# An antibody interface with the glycine cleavage H protein

The target was the glycine cleavage system H protein of Methylacidiphilum infernorum. The binding site spanned several strands, their adjoining loops and a helical stretch, mixing charged side chains with nonpolar patches.

Target sequence: MNIPSDRLYTDTHEWVNVSGDVATVGITEHAQRELSDIVYIELPKVGERFNQKAVVGVVESVKAASDLYAPVSGEILAVNTQLVEQPSLINSNPYGEGWIFKMKMTNPDELSSLKDAEAYQELLQDKE

Starting antibody Fv: VH: EVQLVESGGGLVRPGRSLRLSCTVSGFPFRIPPISWVRQAPGKGLEWISFIDNKDRSDTKEYAASVKGRFTISRDDSKNIAYLQMNSLKTEDTAVYYCTRLAVMRYNGERTFIPAVWGQGTTVTVSS VL: DIQMTQSPSSLSASVGDRVTITCRTSQDINDFLAWYQQKPGKAPKLLIFDASTLKTGVPSRFSGSGSGTVFTLTISSLQPEDFAAYYCQQTYSTPLTFGQGTRLEIK

In silico complex, binder last:
Amino acid sequence: MNIPSDRLYTDTHEWVNVSGDVATVGITEHAQRELSDIVYIELPKVGERFNQKAVVGVVESVKAASDLYAPVSGEILAVNTQLVEQPSLINSNPYGEGWIFKMKMTNPDELSSLKDAEAYQELLQDKE
Amino acid sequence: EVQLVESGGGLVRPGRSLRLSCTVSGFPFRIPPISWVRQAPGKGLEWISFIDNKDRSDTKEYAASVKGRFTISRDDSKNIAYLQMNSLKTEDTAVYYCTRLAVMRYNGERTFIPAVWGQGTTVTVSS
Amino acid sequence: DIQMTQSPSSLSASVGDRVTITCRTSQDINDFLAWYQQKPGKAPKLLIFDASTLKTGVPSRFSGSGSGTVFTLTISSLQPEDFAAYYCQQTYSTPLTFGQGTRLEIK
């Protein structure tokens, strides 16, 4: 299972790639595999603010619907508009073209509560 | 990868009925929120009906111009949305588009954007 | 119902021109407004949503602005493929009403 080392992870299976004060967010390879084919997404609105762990959207698959959570507090800067027409990008390229939203972080200290790749891998292995 | 294909258009006399179908491709757990939009010859776009997904109790809305005459429905097992058009009038003559709605969330509210469009099916109501 | 009024109804312009189309709403819709392009015989295409957010793949010469009751679509340097009809639509509440359209023609 691919778990890139260049980003951080949440207990709810979001990945967070940080560049400056901007966090790019998507769901992990594990999450998309558990959901199966993704067919529908509810996206956050650009300019809206969220606290850490607030629901920002919904990902729906042929199998289930799952809430998306803000990994950090901040303001939505961008959403991936390709997902409106092609939500399956989340399945095929979860760490690249399957990114979902970007945030301007308002409290970067919250990053210390997130998991690195090794800690996230341990989280997944404990569930086996 | 999501595609919509409308069918069921044709020539029909006033007072008659016609049912349009919108087939949604793929393997959806359920059909996403769907709208019908029509365009009379040489005229602009008119939103006419909406149906939300199954988890939202299939909430339905209609434009005043069709309310009471048209019924939107869906069959998730077949991946088809329907527009049942009763008591057709000559002013219902139009190209009918099925649209898949993108859903955005703001302050706990959902807003809907016609993002993916079919190619349309033509309905002509003429005596 | 929220009424949507576009101006102008039609517009003649040349390749390379900058054009602006205005959409006015009968009530405050925040920034819940979409813009569509439609070429003859084809389905509309979404260009912009939430007043100013470009859909992926839309050329950057298209831009949107506004909030509340007045919104604009701007094409900064017209290309031959931009001669089409343009529609605004409020995405604030059902019924999701459209403007009456603006026909952009070659001069």

All structures and binding effects described here came from computation, not experiment. Residues are numbered sequentially along each chain, without an antibody numbering scheme. Each round tested one swap against the parent sequence, meaning the best design up to that point.

## Around target Lys45 and Val84

The first round put tyrosine in place of light-chain Asp31, which formed a salt bridge with target Lys45. The variant seemed, in the prediction, to bind less strongly than the parent sequence, and was dropped. The tyrosine could not be placed with confidence, but losing the countercharge to the lysine was a plausible cause.

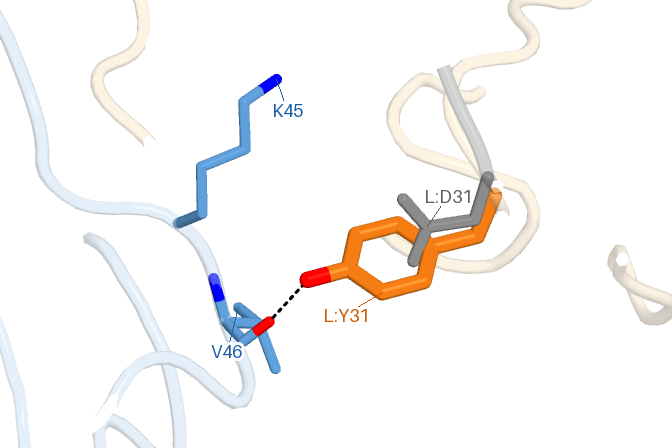
Tyrosine in place of light-chain Asp31 near target Lys45 and Val46, with the old side chain gray, the new one orange and target residues blue. The close-ups each come from a single predicted structure, whose polar contacts are dashed; the description keeps to bonds found in a majority of the models.

Next came tyrosine in place of light-chain Lys55, which lay against target Glu85 and formed a salt bridge with it. This binder was predicted to stick far better and became the parent sequence. The tyrosine rested on target Thr81, Val84 and Glu85 and hydrogen-bonded to the glutamate, although light-chain Thr56 lost a hydrogen bond to Thr81. The ring probably covered more of the helix while its hydroxyl preserved a polar link.

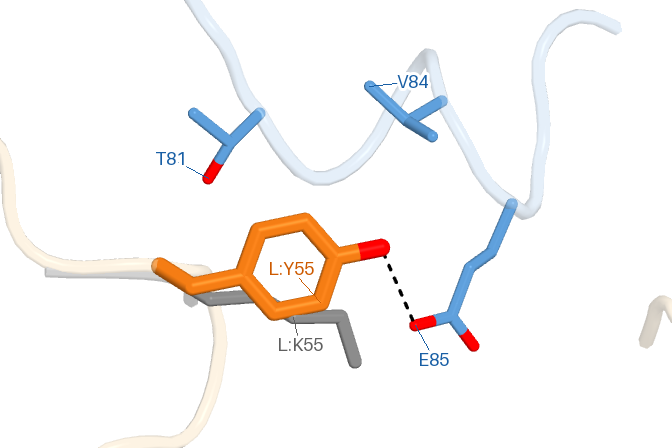
Tyrosine in place of light-chain Lys55, with target Thr81, Val84 and Glu85.

Methionine in place of heavy-chain Ala102 lengthened a side chain that touched target Val84. The swap tightened the computed hold on the target and was kept. Methionine still met Val84, perhaps filling the space beside it more fully. Light-chain Tyr55 lost that valine, while heavy-chain Pro28 gained contact with target Val62 and light-chain Asp50 with Lys45, so the benefit may have been partly indirect.

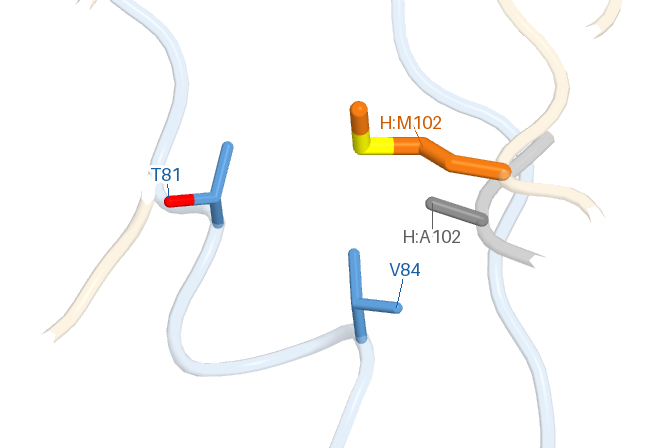
Methionine in place of heavy-chain Ala102, with target Thr81 and Val84.

Histidine was then tried in place of light-chain Asp50, which both touched target Lys45 and paired with its charge. In silico, affinity was essentially unaltered, and the aspartate stayed. Histidine kept the contact without the salt bridge, and light-chain Tyr55 regained target Val84. Either this charge pair mattered little or the changes offset each other.

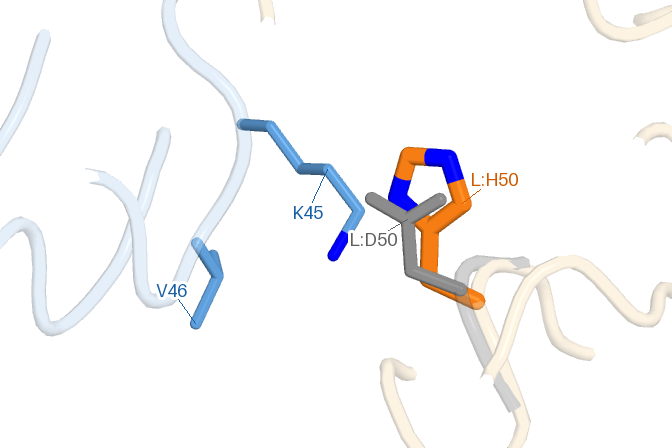
Histidine in place of light-chain Asp50, with target Lys45 and Val46.

The following round set arginine in place of light-chain Phe32, whose ring lay against target Lys45. Carrying arginine, the binder was predicted to bind worse than the parent sequence. The new side chain still touched the lysine but brought a positive charge close to it, which probably caused repulsion.

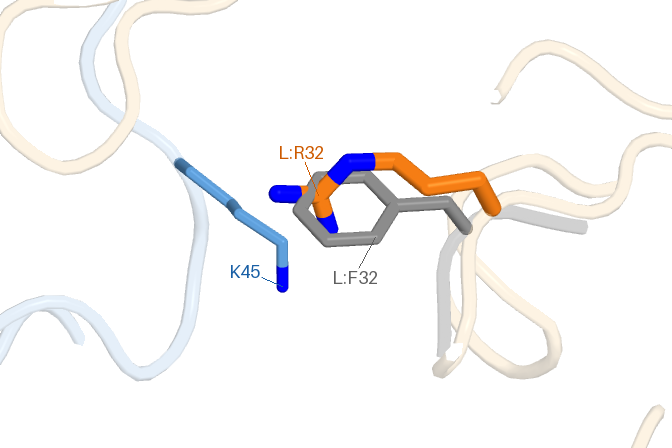
Arginine in place of light-chain Phe32, with target Lys45.

Tyrosine in place of heavy-chain Met104 altered a CDR-H3 residue that rested on target Leu43 and Lys45. According to the model, this greatly diminished binding. The tyrosine reached both residues and target Pro44 too, but light-chain Asp50 no longer pressed against Lys45. A rigid ring may have crowded the site despite its wider reach.

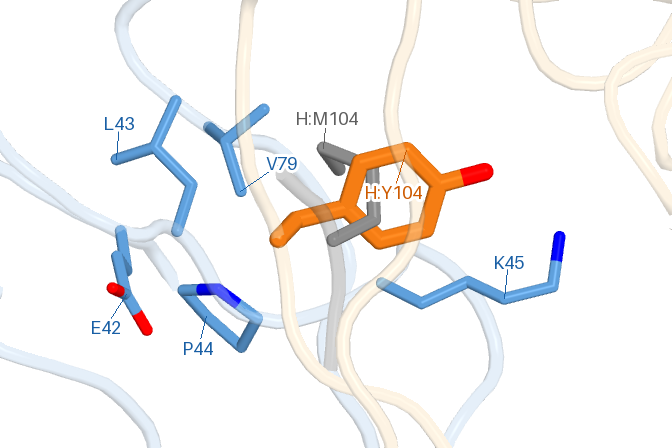
Tyrosine in place of heavy-chain Met104, with target Leu43, Pro44 and Lys45.

Tyrosine was also tested in place of light-chain Phe32, adding a hydroxyl to the ring beside target Lys45. This variant appeared in the model to bind less strongly than the parent sequence. The ring still met the lysine, and heavy-chain Met102 gained target Thr81, but light-chain Asp50 again lost its close fit to Lys45. Together with the arginine result, this suggested a position ill suited to polar additions.

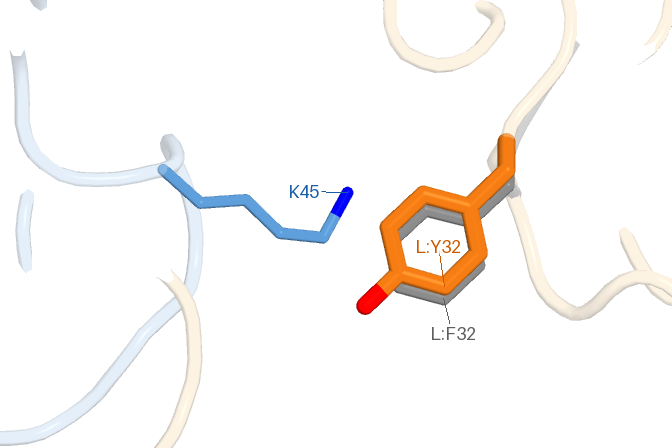
Tyrosine in place of light-chain Phe32, with target Lys45.

## CDR-L2 and the surrounding surface

Isoleucine in place of light-chain Thr56 changed a residue that touched target Thr81 and Gln82 and hydrogen-bonded to Thr81 through its backbone. The resulting binder was expected to stick worse than the parent sequence. All those contacts survived, so they did not explain the loss; a small polar residue may simply have suited these polar neighbors better.

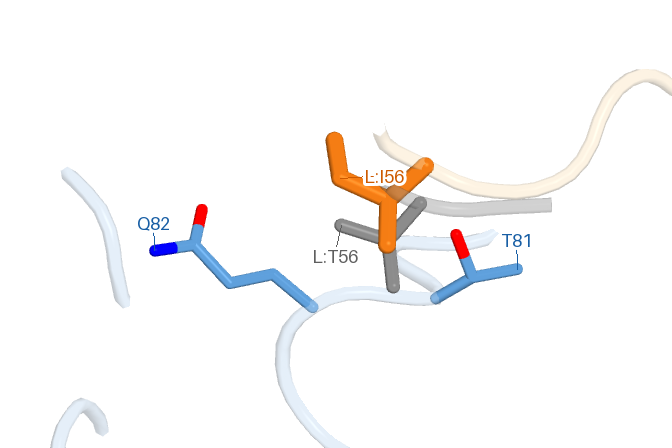
Isoleucine in place of light-chain Thr56, with target Thr81 and Gln82.

Another round put tryptophan in place of heavy-chain Met104, which lay on target Leu43 and Lys45. It left the predicted hold far looser, and the parent sequence stood. The tryptophan's position was too uncertain to interpret, though the result agreed with tyrosine's in suggesting little room for an aromatic ring.

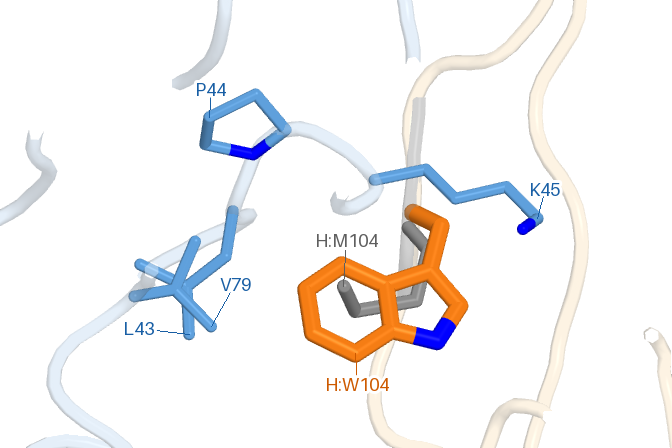
Tryptophan in place of heavy-chain Met104, with target Leu43, Pro44, Lys45 and Val79.

Asparagine in place of light-chain Thr53 followed, at a position that only grazed target Val46. Computed affinity rose, and the swap joined the parent sequence. Asparagine settled against Val46, while light-chain Phe49 gained contact with target Val79, heavy-chain Arg100 with Val84 and heavy-chain Met102 with Thr81. Its longer reach may have helped both chains seat more closely.

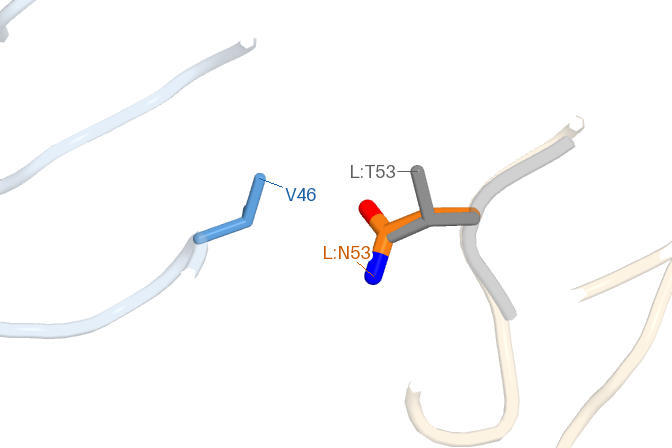
Asparagine in place of light-chain Thr53, with target Val46.

Tryptophan in place of light-chain Leu96 enlarged a CDR-L3 residue that had no lasting contact with the target. With this swap, the modelled binder bound much like the parent sequence, which was retained. Tryptophan made no consistent contact either, presumably lying too far away to contribute.

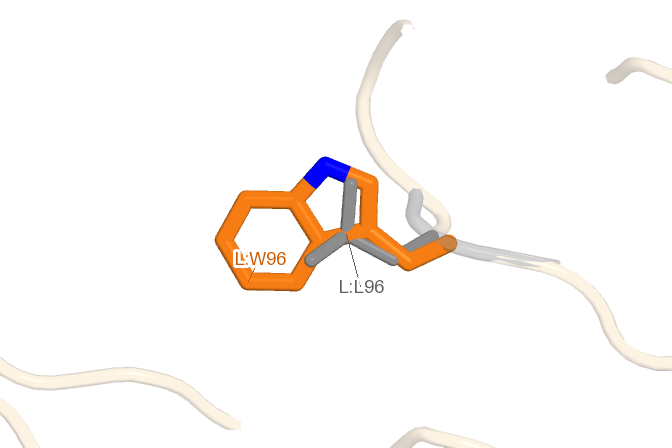
Tryptophan in place of light-chain Leu96, with no target residue near enough to be shown.

Leucine was next put in place of light-chain Tyr55, which lay across target Thr81 and Glu85 and hydrogen-bonded to the latter. The model indicated greatly diminished binding. Leucine touched only Thr81, and despite new polar links elsewhere, heavy-chain Val2 lost Glu85 and heavy-chain Met102 lost Thr81. A shorter, nonpolar side chain apparently could not span this stretch of helix.

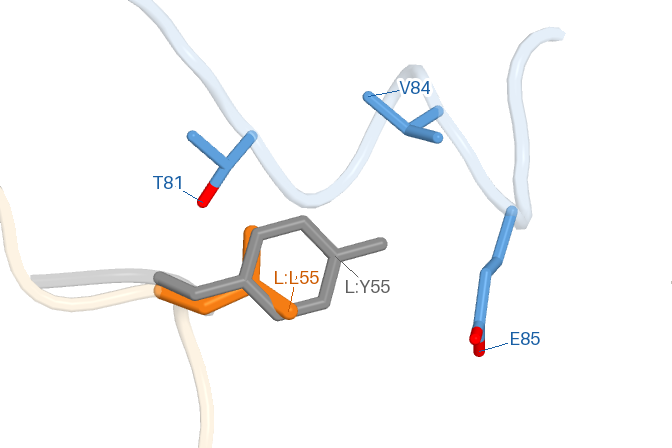
Leucine in place of light-chain Tyr55, with target Thr81, Val84 and Glu85.

Tryptophan in place of light-chain Asn53 brought a large ring to the contact with target Val46. The variant seemed by computation to bind about as strongly as the parent sequence, so asparagine remained. Tryptophan also rested on Val46, while light-chain Phe49 lost target Val79. Reaching the valine was apparently useful, but further bulk brought no net benefit.

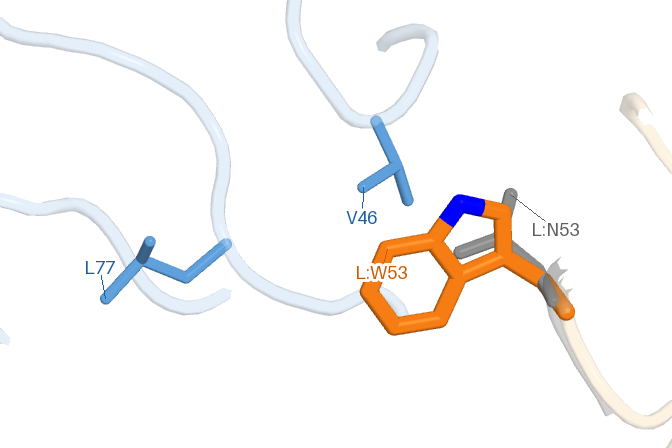
Tryptophan in place of light-chain Asn53, with target Val46 and Leu77.

Arginine in place of light-chain Tyr55 again removed the ring that joined target Thr81 and Glu85. This binder was predicted to stick far worse than the parent sequence. Arginine formed a salt bridge with Glu85 but lay against neither residue. Since lysine, leucine and arginine all fell well short of tyrosine, the position seemed to need a broad surface and a polar tip together.

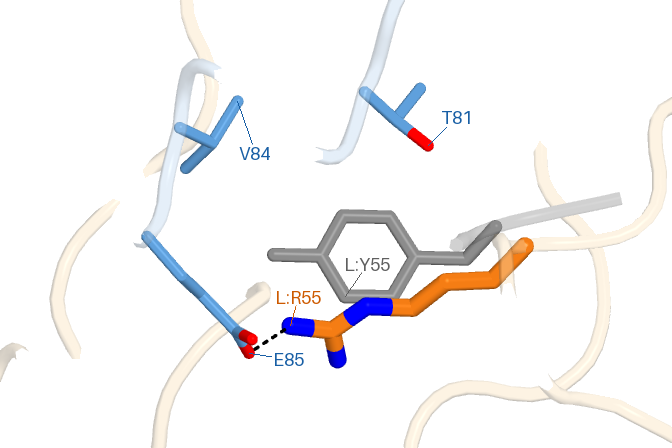
Arginine in place of light-chain Tyr55, with target Thr81, Val84 and Glu85.

## Heavy-chain loops along the target strands

Arginine was tried in place of heavy-chain Tyr106, which rested on target Lys45 and Glu48. The modelled hold stayed about as it was, and the swap was not adopted. Arginine kept both contacts and added a salt bridge to Glu48, and neighboring heavy-chain Asn107 gained hydrogen bonds. Heavy-chain Val2, however, lost its grip on target Glu85, which may have cancelled those gains.

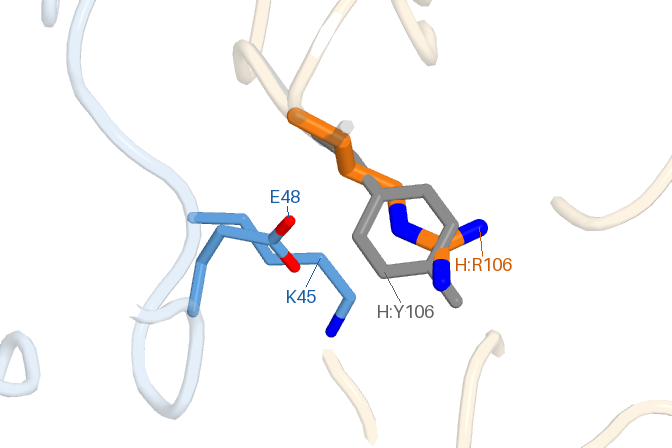
Arginine in place of heavy-chain Tyr106, with target Lys45 and Glu48.

Isoleucine in place of heavy-chain Met104 introduced a branched side chain where methionine touched target Leu43 and Lys45. In silico, affinity increased, and this became the parent sequence. Isoleucine touched only Lys45, but the flanking heavy-chain Val103 and Arg105 gained contact with target Tyr40 and Glu42, respectively. Unlike the aromatic rings, this compact residue probably let the loop settle along the strand, helped by its preference for an extended backbone.

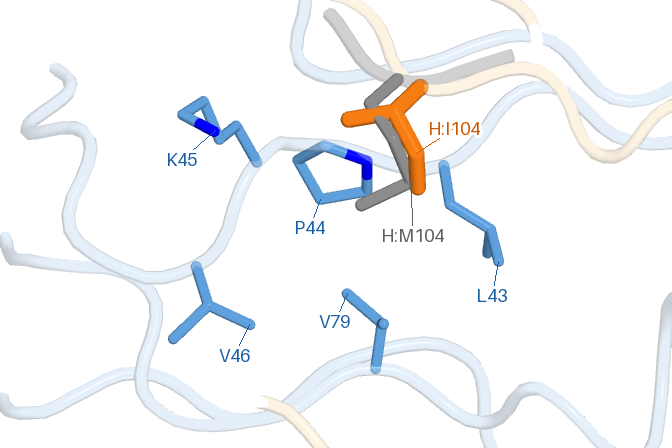
Isoleucine in place of heavy-chain Met104, with target Leu43, Pro44 and Lys45.

Arginine in place of heavy-chain Asn53 extended a CDR-H2 residue that scarcely reached target Tyr40 and Glu60. Carrying it, the binder was expected to bind like the parent sequence, which was kept. Arginine lay against Tyr40 and formed a salt bridge with Glu60, while heavy-chain Glu1 lost target Gln86. Heavy-chain Arg30 already paired with Glu60, so another positive partner may have added little.

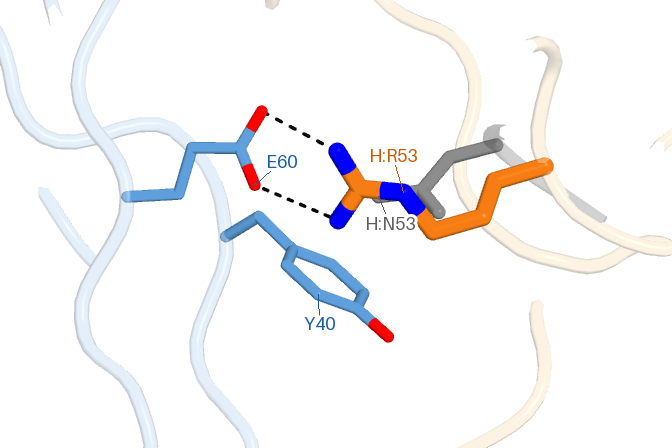
Arginine in place of heavy-chain Asn53, with target Tyr40 and Glu60.

## The interface as a whole

The best design combined light-chain Asn53 and Tyr55 with heavy-chain Met102 and Ile104. It was predicted to bind far better than the starting antibody, and its interface was modelled with confidence.

Final sequence: VH: EVQLVESGGGLVRPGRSLRLSCTVSGFPFRIPPISWVRQAPGKGLEWISFIDNKDRSDTKEYAASVKGRFTISRDDSKNIAYLQMNSLKTEDTAVYYCTRLMVIRYNGERTFIPAVWGQGTTVTVSS VL: DIQMTQSPSSLSASVGDRVTITCRTSQDINDFLAWYQQKPGKAPKLLIFDASNLYTGVPSRFSGSGSGTVFTLTISSLQPEDFAAYYCQQTYSTPLTFGQGTRLEIK

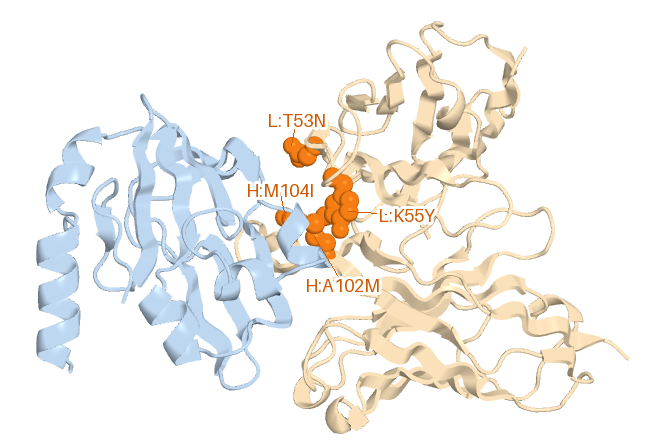
The final complex, with the target pale blue, the binder pale orange and side chains that differ from the start as orange spheres.

At the target helix bearing Thr81, Val84 and Glu85, the predictions favored tyrosine at light-chain 55, offering both a ring and a hydrogen bond; charge alone or nonpolar contact alone did much worse. Nearby, they preferred methionine to alanine at heavy-chain 102 and threonine to isoleucine at light-chain 56.

Around target Lys45, they favored an acidic residue at light-chain 31, a plain phenyl ring at light-chain 32 and a compact, branched side chain at heavy-chain 104. Light-chain 53 did best when long enough to meet target Val46. Heavy-chain Val103 and Arg105 made backbone hydrogen bonds to target Leu43, and heavy-chain arginines paired with target Glu42 and Glu60, though these residues were never varied.

The predictions argued against aromatic bulk at heavy-chain 104 and against a positive charge or hydroxyl at light-chain 32. Extra salt bridges to target Glu48 or Glu60 brought no net gain, so a close fit at the helix and around Lys45 deserved priority over added charge.